# Minibinder variants against an AP-2 C-terminal domain-containing protein

The target is the transcription factor AP-2 C-terminal domain-containing protein from Boreoeutheria.

Target sequence: MVRDWVLIISSAVVFSGEAVHLARDFGYICETEFPAKAVSEYLNRQHTDPSDLHSRKNMLLATKQLCKEFTDLLAQDRTPIGNSRPSPILEPGIQSCLTHFSLITHGFGAPAICAALTALQNYLTEALKGMDKMFLNNTTTNRHTSGEGPGSKTGDKEEKHRK

Starting binder sequence: QDPKVIRFQKRAKKFAALIAIDRNMMSTMRQLDAAGGDDPNLKRKLAELDRLFQAVAAIDVNDLTDDDIIEAYREMMRIVNN

Computed backbone of the complex, before any changes:
């Protein structure tokens, strides 16, 4: 009976380690291998009506903002994993909910959600770059102006929030 | 061919094997509880499954082979059926 509890605890610790590593490796794959640019070009071709461009751009920007808000929250999760007992920084109520979610998913859930959101955020970034090209072509802006532009600066600021 | 993609694929196989072994451990524990907690054969099976679980868990994912996975499932079924 006592040995059976030791086996259960030992198995749970191993599962949490392996599940976290699996989700993190998946996050790397989502970041590096998901075809965000190709998907963004394909989907942007479905939306050529000039009357829809503003609404679509606002939708993409809002979605990107919400993804950042959500991933920032998950980055503050201090669920104990294995022998780690980090000090919580979120309010106890929400941290308790996140801890429960982590327990039932063996630590997989939060990093897996972050992994999926990485692929989506890469898509949104590429789609917004493509929308900016469409706006430049559809305005009376001089098309011979060099491609230096606000797009590269706005696209790169997202990386500072990853720390 | 990317080493990190290969590592993800191996880690998924390792995790699936660990899940399968754990499910058999949990089933064996439920049988042991139903038998009053002291069945020597069920205790033996549980100890053997735990040893297999720990052996698979200890394999470095970069060294993991398909033969390691096949052998793990074969050994798991031998323990369960004996």
């Amino acid at each position: 009976m006592v040995r059976d509890w030791v086996l259960i605890i030992s198995s749970a610790v191993v599962f949490s380690g392996e599940a976290v590593h699996l989700a993190r490796d998946f996050g790397y794959i989502c970041e590096t291998e998901f075809p965000a640019k190709a998907v963004s070009e394909y989907l942007n071709r479905q939306h050529t009506d000039p009357s829809d461009l503003h609404s679509r751009k606002n939708m993409l920007l809002a979605t990107k903002q919400l993804c950042k808000e959500f991933t920032d929250l998950l980055a503050q999760d201090r669920t104990p994993i294995g022998n780690s007992r980090p000090s919580p920084i979120l309010e106890p109520g929400i941290q308790s909910c996140l801890t429960h979610f982590s327990l039932i998913t063996h630590g997989f859930g939060a990093p897996a959600i972050c992994a999926a959101l990485t692929a989506l955020q890469n898509y949104l970034t590429e789609a917004l770059k493509g929308m900016d090209k469409m706006f430049l072509n559809n305005t009376t802006t001089n098309r011979h102006t060099s491609g230096e532009g606000p797009g590269s600066k706005t696209g790169d600021k997202e990386e500072k929030h990853r720390k | 061919q990317d080493p990190k993609v290969i590592r993800f694929q191996k880690r998924a196989k390792k995790f699936a094997a660990l899940i399968a072994i754990d499910r058999n451990m949990m089933s064996t524990m439920r049988q042991l509880d139903a038998a009053g907690g002291d069945d020597p054969n069920l205790k033996r099976k549980l100890a053997e499954l735990d040893r297999l679980f720990q052996a698979v868990a200890a394999i470095d994912v970069n060294d993991l082979t398909d033969d390691d996975i096949i052998e793990a499932y074969r050994e798991m079924m031998r323990i369960v059926n004996n």

All structures here are computed, and every statement about binding is a prediction drawn from them, not a measurement.

## The surface around target S11 and F15

The first variant, D22E/D33E/N41D, leaves predicted affinity about level with that of the starting binder, which remains the parent. In helix 1, binder D22 hydrogen-bonds to target S11 and lies against target F15, whereas the longer E22 only grazes them. Positions 33 and 41 make no consistent target contact before or after. Losing the hydrogen bond carries no evident net cost.

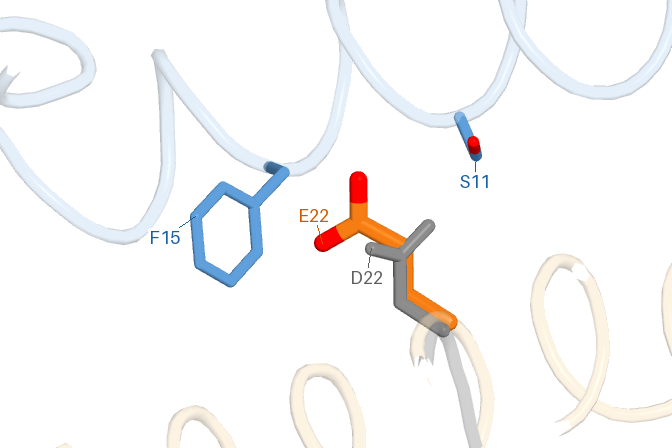
Binder mutation D22E beside target S11 and F15, with the old side chain in gray, the new one in orange and target residues in blue. Dashes in these pictures mark polar contacts in a single prediction; the description keeps to bonds found in a majority of the models.

With A12L/I19T/Q54H, predicted affinity is higher, and this variant becomes the parent. Binder L12 packs against target L22, which alanine scarcely reached, and T19 retains the contact with target F15. In helix 2, H54 keeps the glutamine's hydrogen bond to target S10 and adds packing against target S10 and S11. Binder K4 loses target Y28, and binder D22 loses its hydrogen bond. Fuller packing may outweigh these losses, although no mutation can be credited individually.

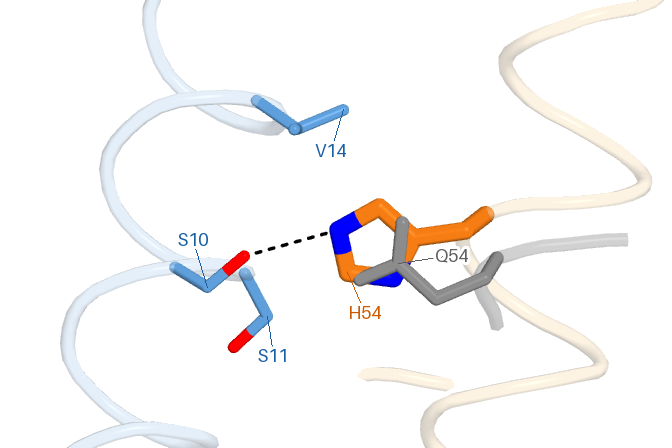
Binder mutation Q54H with target S10, S11 and V14.

F15I lowers predicted affinity and is discarded. The binder's F15 ring, in helix 1, spans target F15, E18, A19 and L22, while isoleucine reaches only E18 and L22. Small gains elsewhere, including a restored hydrogen bond from binder D22, do not compensate. This single mutation suggests that the site needs the breadth of a ring as well as hydrophobicity.

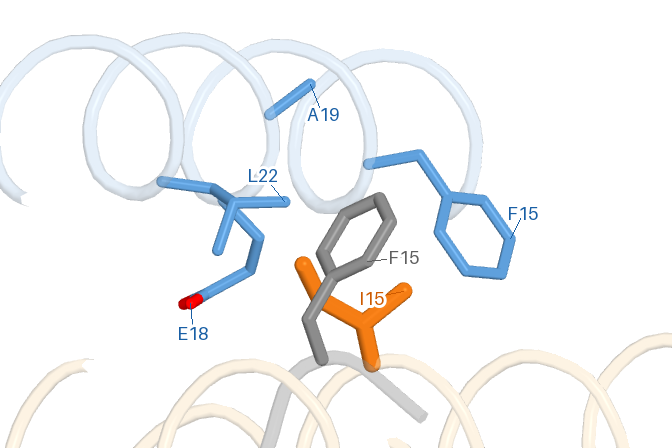
Binder mutation F15I with target F15, E18, A19 and L22.

Predicted affinity rises with D38N/D50N, and both mutations are carried forward. Binder position 38 lies in a loop and has no lasting target contact in either form. In helix 2, N50 rests against target L7 just as aspartate did. Binder L32 gains contact with target D4, while H54 loses some packing. These contacts do not clearly explain the gain, but removing negative charge may suit a surface that presents both a leucine and the acidic D4.

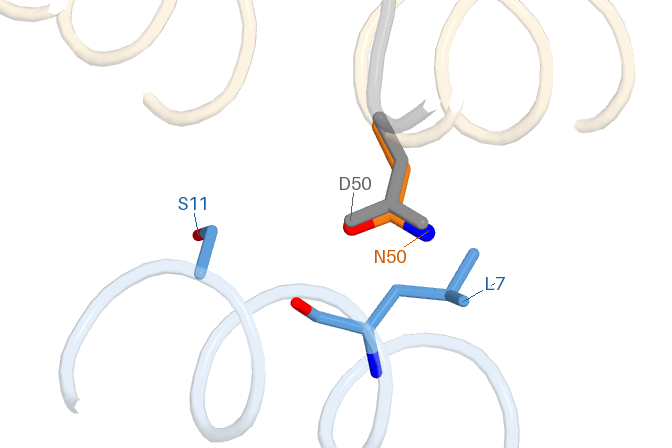
Binder mutation D50N with target L7 and S11.

## The target-facing side of binder helix 1

For F8I/K14R, predicted affinity is much lower, and the parent is retained. In the parent, binder F8 packs against target L22, D25, F26 and I29, and K14 forms a salt bridge with target E18. The variant cannot be placed reliably on the target, so its contacts are unknown. Because arginine preserves the charge, loss of the ring is the likelier cause, though the two mutations are not separated.

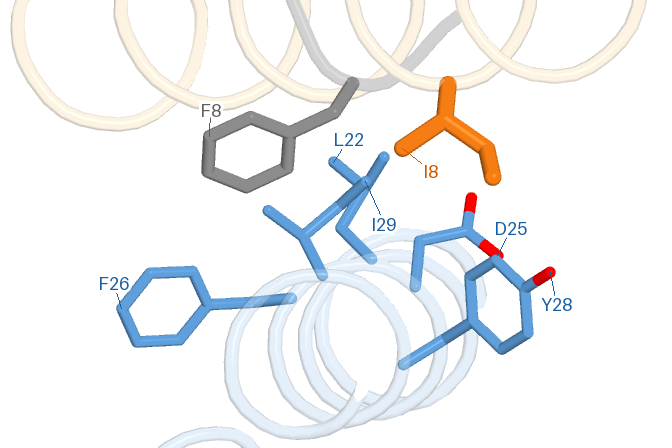
Binder mutation F8I with target L22, D25, F26, Y28 and I29.

M25L/N50M gives lower predicted affinity and is not kept. Binder M25 in helix 1 touches target I8 and S11, but the shorter, branched leucine holds no consistent contact. M50 reaches target I8 as well as L7, yet binder M26, M29 and L32 lose contacts with target I8 or D4. The added reach from helix 2 apparently fails to offset a looser fit along helix 1.

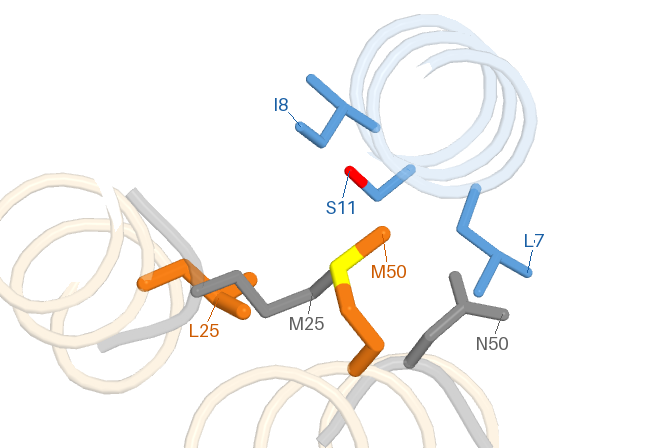
Binder mutations N50M and M25L with target L7, I8 and S11.

Predicted affinity also falls with R11G/F15L, leaving the parent in place. Binder R11 forms salt bridges with target E18 and D25 and lies along target H21 and L22. Glycine gives up nearly all of this and also tends to destabilize helices. Binder L15 retains target F15 and L22 but loses E18 and A19. Either mutation could account for the decline.

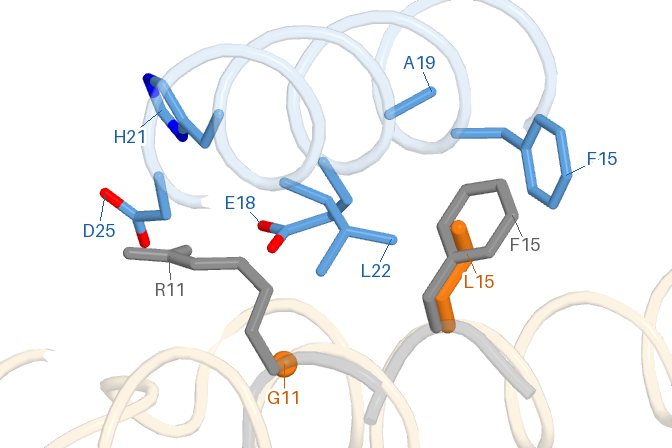
Binder mutations F15L and R11G with target F15, E18, A19, H21, L22 and D25.

The variant F8M/L18R/F53L has far lower predicted affinity and is rejected. It removes the binder's F8 ring from the patch around target F26, and the F53 ring of helix 2 from target S11, V14 and F15. It also puts a charge at binder position 18, where leucine packed against target F15 and E18. No dependable binding pose emerges. Losing both rings is a plausible cause, but the arginine may contribute.

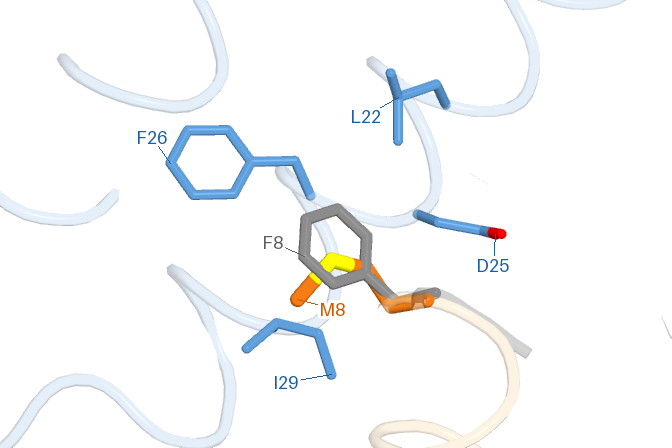
Binder mutation F8M with target L22, D25, F26 and I29.

## Binder helix 2 against target V14

V5Y/F53S sharply lowers predicted affinity, so the parent stands. Binder V5 packs against target E33, whereas tyrosine only brushes target I29. Binder S53 hydrogen-bonds to target S11 but gives up the ring's packing, including that on target V14 and F15. New contacts from binder K43 and A57 do not rescue the variant. A hydrogen bond seems a poor exchange for covering this nonpolar patch, although position 5 may share the cost.

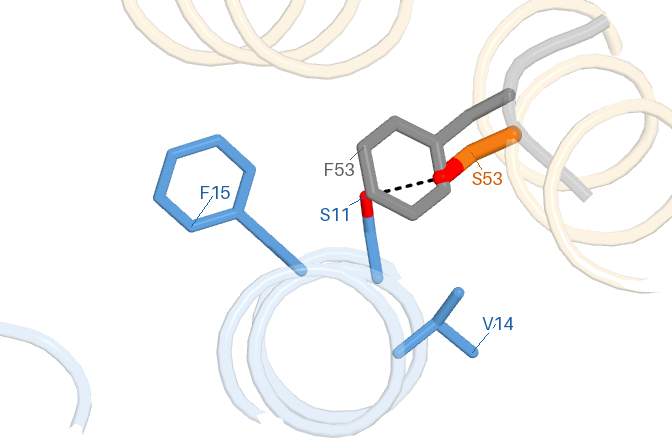
Binder mutation F53S with target S11, V14 and F15.

With M25S/F53Y, predicted affinity is again much lower, and neither mutation is adopted. The binding pose is too uncertain to interpret. Serine is probably too short to replace binder M25 against target I8, and the tyrosine at binder position 53 may push a hydroxyl into a closely packed site. Since the two change together, tyrosine alone is not shown to be harmful.

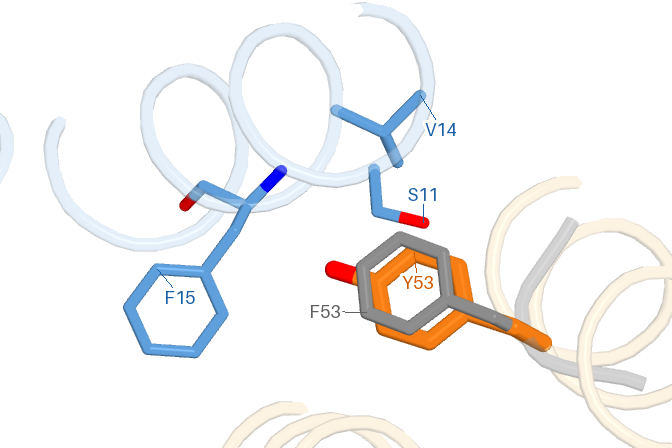
Binder mutation F53Y with target S11, V14 and F15.

F15L/F53P/A57R likewise brings a large drop in predicted affinity and is set aside. No reliable complex is obtained. The variant removes both binder rings that meet target F15, and proline is likely to disturb helix 2. Arginine also adds bulk where binder A57 lightly touched target V14 and E18. The individual effects cannot be resolved.

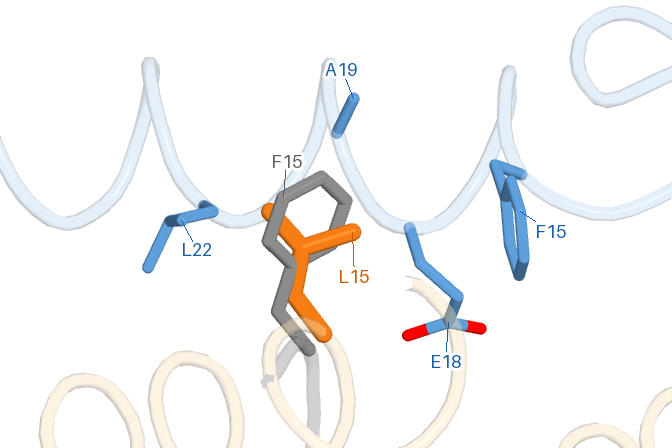
Binder mutation F15L with target F15, E18, A19 and L22.

## The middle and ends of binder helix 1

T19V yields lower predicted affinity, and the parent keeps threonine. Both side chains pack against target F15 and are similar in shape, differing by a hydroxyl in place of a methyl. Farther along the helix, binder L32 and D33 lose contact with target D4 and M1. A subtle shift of the helix is possible, but the local contacts do not explain the result.

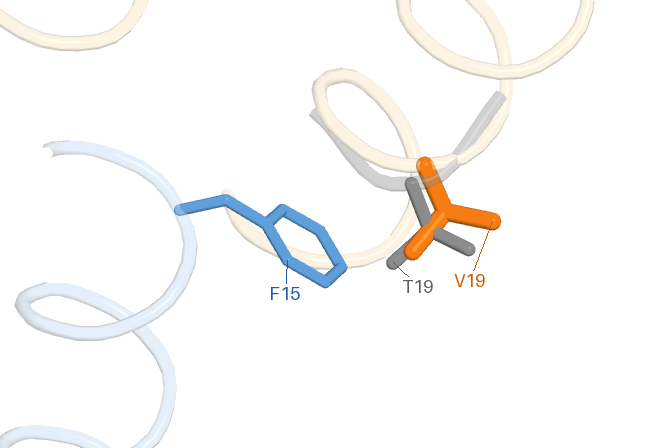
Binder mutation T19V with target F15.

For D22F, predicted affinity is higher, making this variant the new parent. Binder D22 by now only skims target S11, whereas phenylalanine packs against target S11 and A12. Binder N50 and H54 also gain hydrogen bonds to target S11. The small target side chains probably leave room for a ring, which suits this uncharged surface better than the aspartate or the glutamate tried earlier.

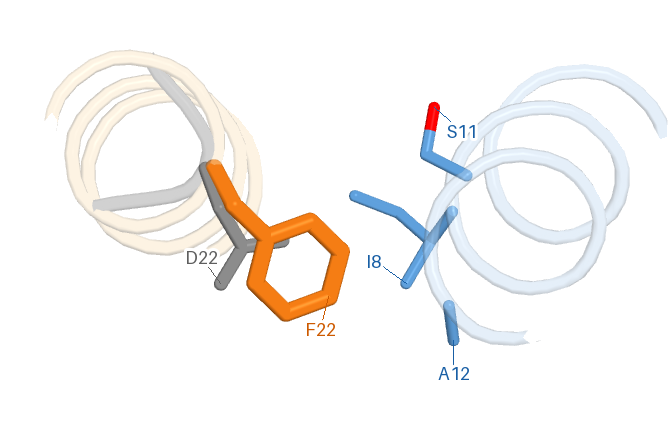
Binder mutation D22F with target I8, S11 and A12.

M29Q/E71A leaves predicted affinity essentially unchanged and is not carried forward. Binder M29 contacts target M1, D4, W5 and I8, of which glutamine keeps W5 and I8. Position 71, in helix 3, has no persistent target contact. Binder D33 gains a hydrogen bond to target W5, and F22 and M26 add packing. These gains may balance the losses, which include the salt bridge from binder K43 to target D4 and the hydrogen bond from binder H54 to target S10.

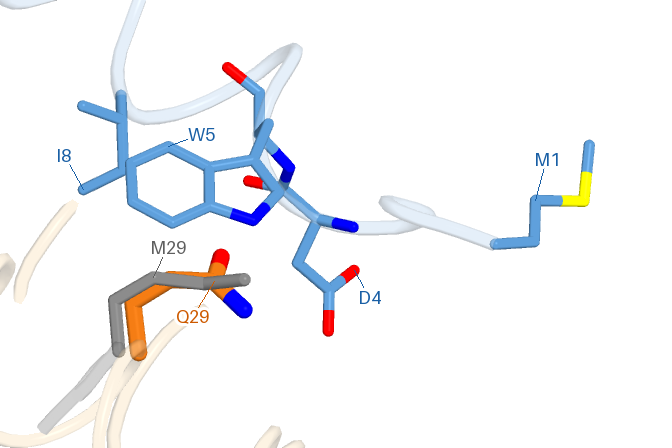
Binder mutation M29Q with target M1, D4, W5 and I8.

Predicted affinity stays about the same with R7Y/L18M/A47F, and the parent is retained. Binder Y7 gives up the arginine's salt bridge to target D25, while M18 lies against target E18 as leucine did. Despite its size, F47 in helix 2 finds no stable contact. Binder V5 gains packing on target E33, and K43 and H54 lose the same bonds as in the previous variant. The salt bridge from binder R7 appears dispensable in this combination.

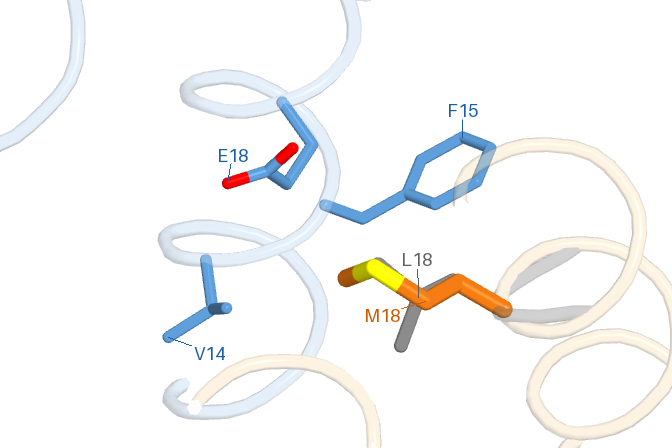
Binder mutation L18M with target V14, F15 and E18.

## The complete interface

The best design carries A12L/I19T/D22F/D38N/D50N/Q54H. Its predicted affinity is much higher than that of the starting binder, and its interface is modelled with confidence.

Final binder sequence: QDPKVIRFQKRLKKFAALTAIFRNMMSTMRQLDAAGGNDPNLKRKLAELNRLFHAVAAIDVNDLTDDDIIEAYREMMRIVNN

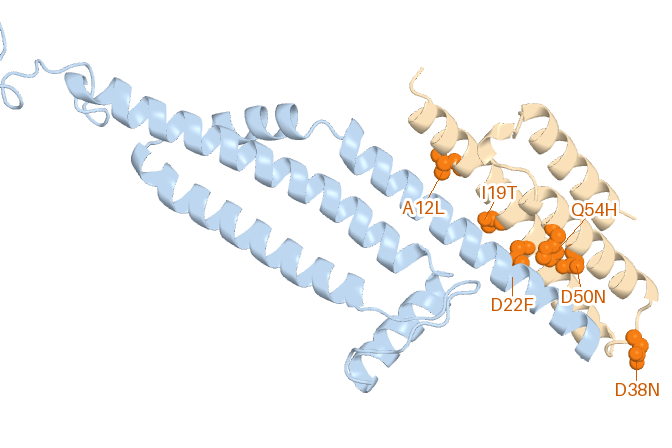
The final complex, with the target in pale blue, the binder in pale orange and side chains that differ from the start as orange spheres.

The predictions favor a binder that covers the target's N-terminal helical surface with broad nonpolar side chains. Phenylalanine is preferred at binder position 15, over target F15, A19 and L22, and at position 22, over target S11 and A12, with single mutations supporting both. Binder F8 near target F26 and F53 against target V14 and F15 also appear central: every variant replacing either has much lower predicted affinity, though always with other mutations present.

Around these rings, the predictions favor binder L12 against target L22, threonine over valine at position 19, and the long M25 reaching target I8. Binder R11 complements target E18 and D25, while neutral, polar N50 and H54 supply hydrogen bonds around target S10 and S11. Binder positions 7, 29 and 47 seem more tolerant. The changes to avoid are shrinking the rings, shortening M25, removing R11, putting proline in helix 2 and restoring acidic side chains at position 22 or, less certainly, 38 and 50.